# Minibinder design against a mycobacterial deazaflavin-dependent nitroreductase

Target, deazaflavin-dependent nitroreductase from Mycobacteriaceae: MTELNDPAGFHANVMTQIRETGGADGFFAQFDMLILHTVGAKSGESRQNPMAYQPGEDGGEFYVFASNNGRDTSSAWYHNALAHPEKVSVEIGGDHYPVTVRDVVGEERDRIYARQAERFENFAEYERKTTRVIPVLGLTRVD

Starting minibinder, 65 residues: MSLEEEIKKAILENPEFKDYEKEIMKVVKKMEPEEEKKLLEDFKKNPEKALLNAVYAIKIVLEKQ

Predicted starting complex, target first:
């Protein structure tokens, strides 16, 4: 019972599509997709997670959301990114580069989250489902 | 045929994805004309793959992130 047709297979397919097209083609282009690379907070093992990002208004910093479908805990990738921020990188548009990681808080976080909720109604619903403040990470390319 | 008609056709042939139709159409309604035209070509070329990619994107953004 270890071989399942499960979400891990669909993650692999999404990452393949992002890599083959740079995220610029078809339906994926509607979501501004990236692959986040982290290392496990305890294990140090490589982790990869496809996700949508929000482009920053000035084009420098972009944002990802640890929404976890509105559950009361954040996804593991958020904890991994904060535990080992120097090990974080992204694949966007066919490029792979390291990023700095900033935990966005306060009024700035609220503004950025509100923009995401305007774009995707689910994000407003997530805030109603949990008392957790859904984290926002600001990512900036390191050249 | 319109992009919406192609999507409905693809879902009829792949009914396991019926529950994603509403979310897919929400995205389509917000698309720019040039993006809509490009996606329409994908659905004409390989409707099953195009539908699966749409479902995958929705699951990542709206269910898994």
């Amino acid at each position: 019972m270890t071989e399942l047709n499960d979400p891990a297979g669909f993650h692999a397919n999404v990452m393949t599509q992002i890599r083959e097209t740079g995220g610029a083609d078809g339906f994926f282009a509607q979501f501004d997709m990236l692959i986040l690379h982290t290392v496990g907070a305890k294990s140090g093992e490589s982790r990869q997670n496809p996700m949508a990002y929000q482009p920053g208004e000035d084009g420098g910093e972009f944002y990802v959301f640890a929404s976890n479908n509105g559950r009361d805990t954040s996804s593991a990738w958020y904890h991994n990114a904060l535990a080992h921020p120097e090990k974080v990188s992204v694949e966007i548009g066919g490029d792979h580069y390291p990023v700095t990681v900033r935990d966005v808080v306060g009024e700035e976080r609220d503004r950025i989250y509100a923009r995401q909720a305007e774009r995707f109604e689910n994000f407003a619903e997530y805030e109603r489902k949990t008392t957790r403040v859904i984290p926002v990470l600001g990512l900036t390319r390191v050249d | 045929m319109s992009l919406e008609e192609e999507i409905k056709k693809a879902i009829l042939e792949n009914p396991e994805f019926k529950d994603y139709e509403k979310e897919i159409m929400k995205v389509v309604k917000k698309m720019e004309p040039e993006e809509e035209k490009k996606l329409l070509e994908d659905f004409k070329k390989n409707p099953e793959k195009a539908l699966l990619n749409a479902v995958y994107a929705i699951k990542i953004v709206l269910e898994k992130q």

The site is rich in aromatic residues. Binder helix 4 lies across target F10, V14, F27, F28 and F31 and reaches F120, while binder helices 2 and 3 gather around target F27 and Q30. The binder's tail meets the target near M51, N68 and S75.

All structures here, and every gain, loss or lack of change, are computed rather than measured. Each design is built on and compared with the template, the best design so far.

## Helix 4

L52I is predicted to be tolerated. Neither side chain keeps a lasting contact with the target, which probably explains why exchanging these isomers matters little. The template retains L52.

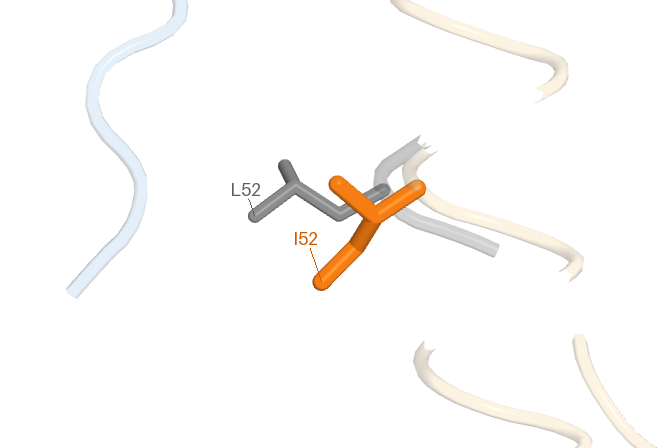
L52I, with the old side chain gray and the new one orange; target residues, blue in close-ups, are too distant to appear here. In every panel, a dashed line is a polar contact in that particular model; only those that persist from model to model count as bonds in the text.

With Y56F, the modelled interface holds level. Phenylalanine keeps the tyrosine's contacts with target F10, N13 and V14 and adds E3, while binder N53 gains a hydrogen bond to target Q17. The hydroxyl appears dispensable, but removing it brings no advantage, so Y56 stays.

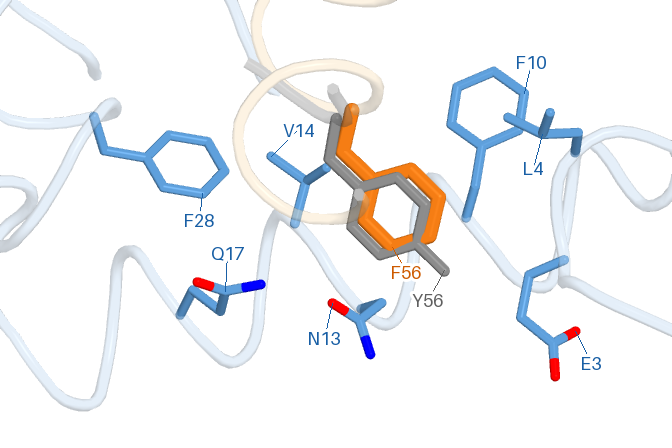
Y56F among target E3, F10, N13 and V14.

K49R makes no appreciable predicted difference. Lysine only grazes target Q17, and arginine only grazes target E3, so neither charge finds a firm partner. The template is unchanged.

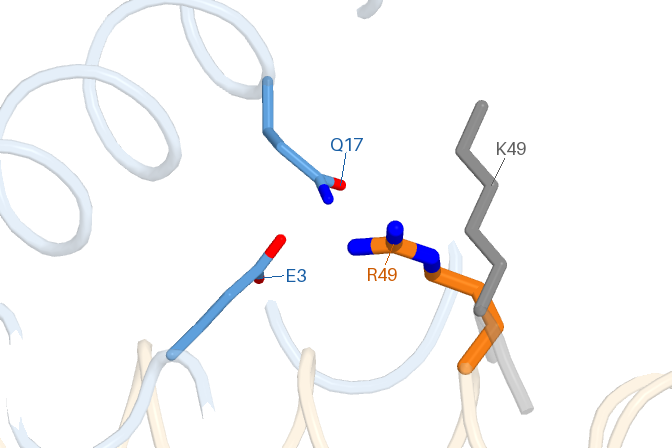
K49R with target E3 and Q17.

K49N is also predicted to be tolerated. The short, neutral asparagine makes no persistent target contact, suggesting that the interface needs neither length nor charge here. K49 is retained.

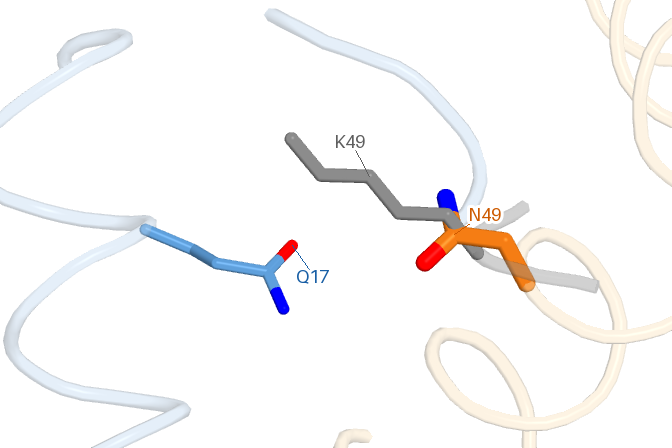
K49N with target Q17.

L62F gives a far better predicted binder. Leucine lies against target F120 and N122; phenylalanine keeps both and also reaches F31 and F123, with the backbone hydrogen bond to target Y126 intact. The broad, flat ring probably fills an aromatic pocket that leucine only partly occupies. This design becomes the template.

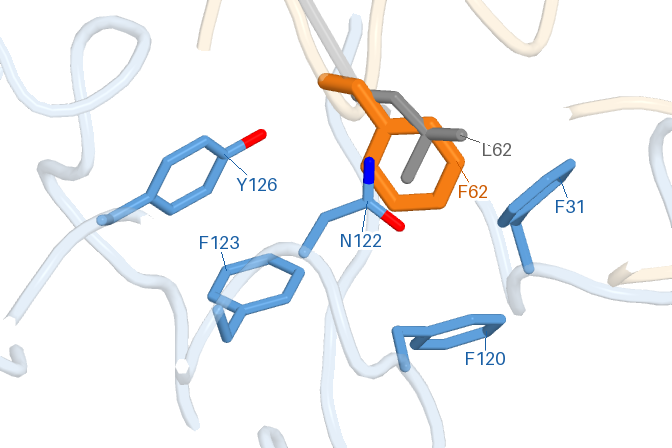
L62F among target F31, F120, N122, F123 and Y126.

K59E is predicted to be advantageous. Lysine touches target L4 and F10, whereas glutamate touches only F10 and forms no salt bridge, so the local contacts do not explain the gain. Changes elsewhere may contribute: binder N53 now hydrogen-bonds to the backbone of target F27, and binder Y56 reaches target F28. E59 is carried forward.

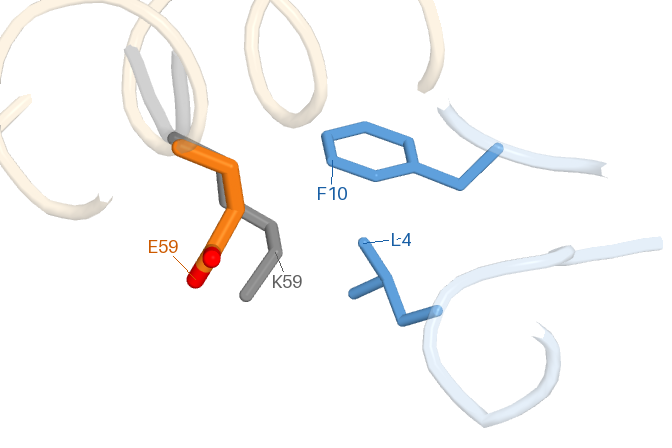
K59E beside target L4 and F10.

With F62I, the modelled interface deteriorates sharply. Isoleucine keeps target N122 and the backbone bond to Y126 but loses F31, F120 and F123. As with leucine, hydrophobicity alone seems insufficient without the reach and shape of a ring. The template keeps F62.

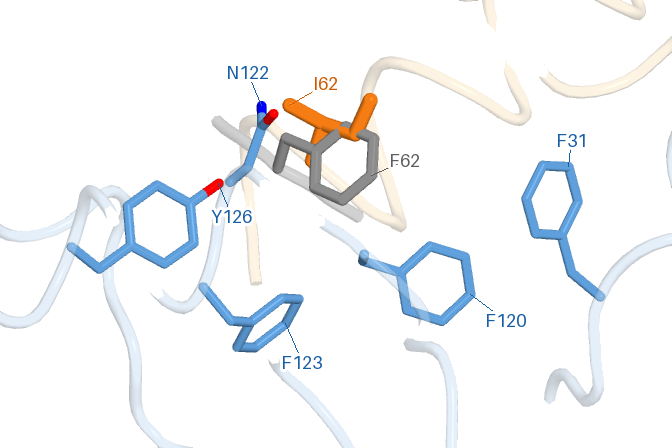
F62I with target F31, F120, N122, F123 and Y126.

## Helix 2 and the preceding loop

F17T/K26N/K30E is a far poorer predicted binder. T17 gives up a faint contact with target L4. N26 rests against target E121 in place of the lysine's salt bridge to E125, and E30 loses the hydrogen bond to the backbone of target E118. The whole pose shifts. Making the binder more negative beside this acidic stretch is a plausible cause, although the substitutions cannot be judged separately. None is kept.

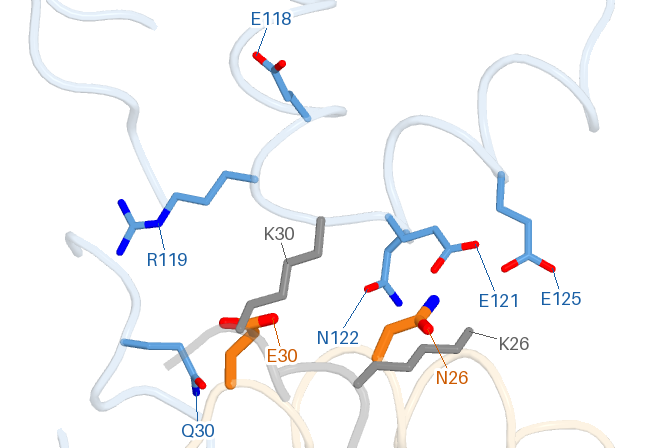
K26N/K30E with target Q30, E118, E121 and E125.

## Helix 4 and the start of the tail

Y56N is predicted to be severely damaging. In this template, tyrosine spans target L4, F10, N13, V14 and F28, while asparagine reaches only F10. Since phenylalanine is tolerated in the starting design, the likely requirement is a large ring covering this mostly nonpolar patch. Y56 remains.

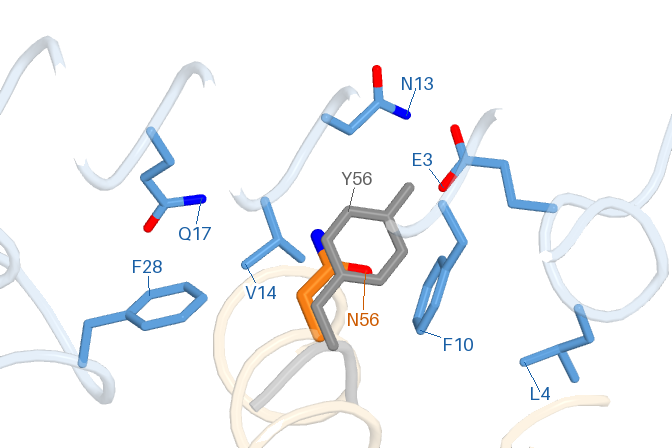
Y56N among target L4, F10, N13, V14 and F28.

E59K/F62L/E63Y makes the modelled interface deteriorate greatly. K59 gains a hydrogen bond to the backbone of target L4, but L62 loses target F31, F120 and F123. Y63 gives up the glutamate's salt bridge to target R71 and hydrogen bond to N69, leaving only glancing contacts. Reversing two favorable substitutions probably contributes, so the cost of E63Y alone is unknown. The template stands.

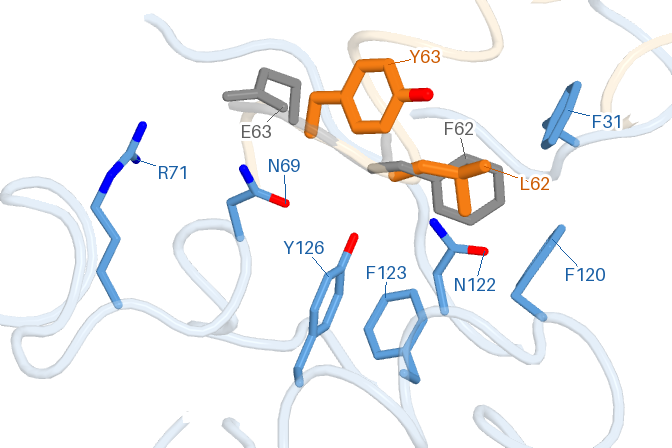
F62L/E63Y with target F31, N69, R71, F120 and F123.

## The rim around target Q30

E35R, in helix 3, is predicted to be neutral. Arginine keeps the contact with target Q30 and donates a hydrogen bond to the backbone of A29. Binder K29 gains a salt bridge to target E121, while binder Y56 loses target N13. These changes bring no clear net benefit, and the substitution is not adopted.

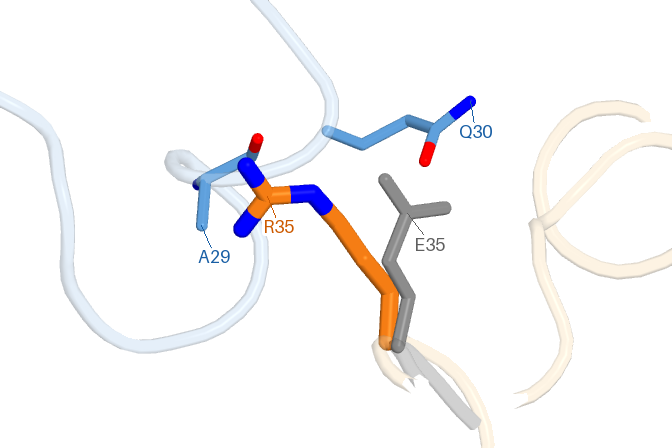
E35R beside target A29 and Q30.

M31F, in the loop after helix 2, yields a poorer predicted binder. The ring adds target F27 to the methionine's contact with Q30, but binder V27 loses target Q30 and binder K30 loses its bond to the backbone of target E118. A rigid, bulky side chain may displace neighbors that flexible methionine accommodates. M31 stays.

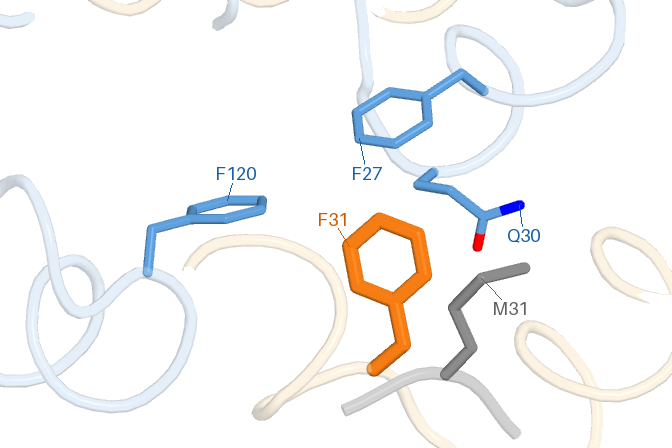
M31F with target F27, Q30 and F120.

With E35K, the modelled interface improves. Lysine hydrogen-bonds to the backbone of target A29 and still touches Q30, and binder K29 pairs with target E121. An amino group suits a backbone carbonyl better than a carboxylate does, yet arginine makes the same contacts without a gain, so they do not explain the preference for lysine. K35 enters the template.

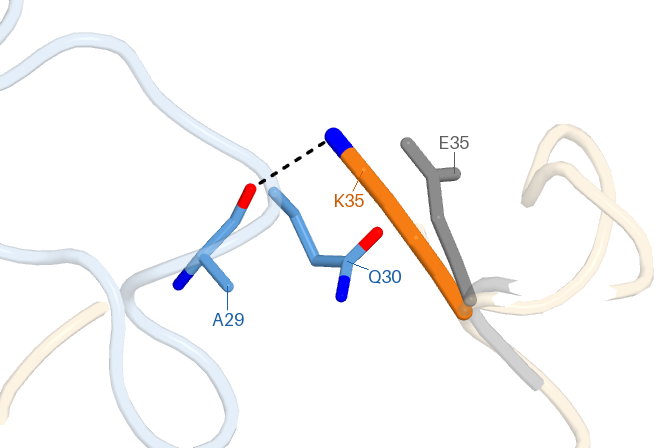
E35K beside target A29 and Q30.

## The C-terminal tail

K64R is predicted to be tolerated. Both residues lie against target F10 and hydrogen-bond through their backbone to target S75, roles that either long, basic residue seems able to fill. The template retains K64.

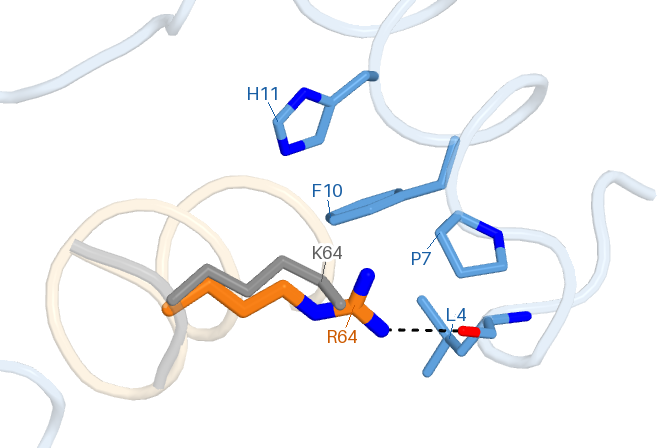
K64R with target L4, P7, F10 and H11.

Q65W is predicted to be damaging. Glutamine touches target M51 and hydrogen-bonds to the backbone of target A52 and F65, while its own backbone bonds to target S75 and W77. Tryptophan instead settles against target L4, P7 and F10, and binder F62 loses target F120. The new nonpolar contacts apparently fail to repay the loss of a polar anchor. Q65 is kept.

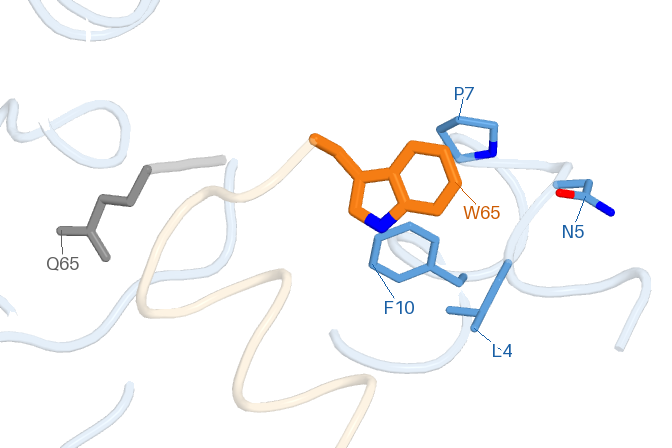
Q65W near target L4, N5, P7 and F10, with the old binder laid onto the new pose.

## Across the binding face

F17Y/K26M/I60T is a better predicted binder. In the loop, Y17 preserves the contact with target L4. On helix 2, M26 gives up the salt bridge to target E125 but lies along F120, E121 and N122, and binder K22 takes over the pairing with E125. On helix 4, the smaller T60 keeps target V14 and P50 while losing F10. Methionine may add useful packing while a neighbor supplies the charge, but no single substitution can be credited. All three are kept.

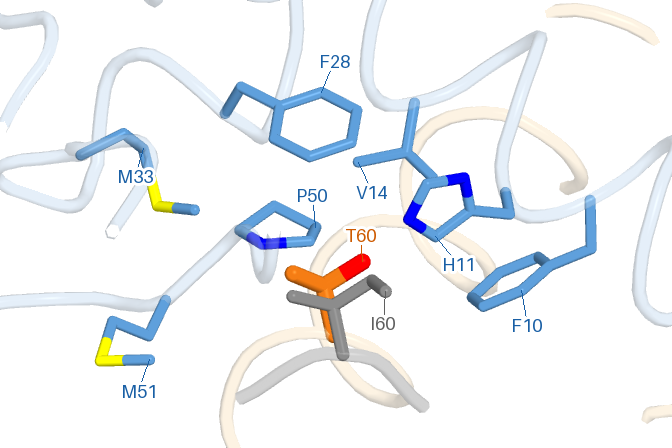
I60T among target F10, V14, M33, P50 and M51.

## What the target asks of a binder

The best design overall carries F17Y/K26M/E35K/K59E/I60T/L62F. It is a far better predicted binder than the start, and its interface is modelled with confidence.

Final sequence: MSLEEEIKKAILENPEYKDYEKEIMMVVKKMEPEKEKKLLEDFKKNPEKALLNAVYAIETVFEKQ

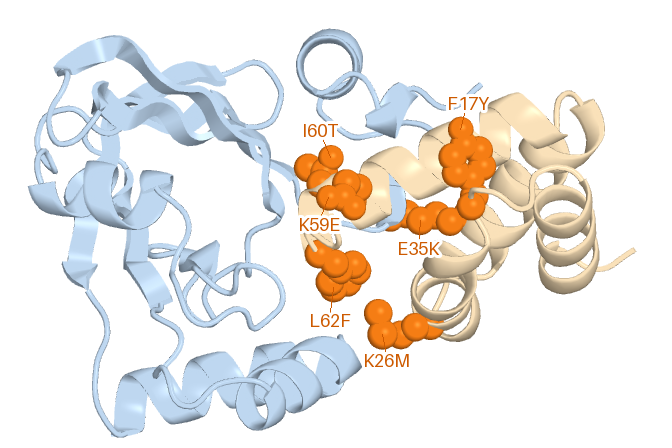
The whole final complex, with the target pale blue, the binder pale orange and side chains that differ from the start as orange spheres.

The predictions favor two aromatic anchors on helix 4. Position 62 does best with phenylalanine against target F31, F120 and F123, and position 56 takes tyrosine or phenylalanine over target F10 and V14. Aliphatic binder residues, including I24, V27, A54, A57 and I58, surround target F27, though alternatives there are untested.

At the edges, the predictions favor binder E59, K35, M31 and Q65, although the tail's contacts vary between models. Y17, M26 and T60 are supported only as a set, and a positive charge facing target E125 is a plausible but unproven preference. Binder positions 49, 52 and 64 are indifferent to the substitutions tried.

The predictions argue against leucine or isoleucine at 62, a small polar residue such as asparagine at 56, bulky rings at 31 or 65 and, more tentatively, added negative charge on helix 2.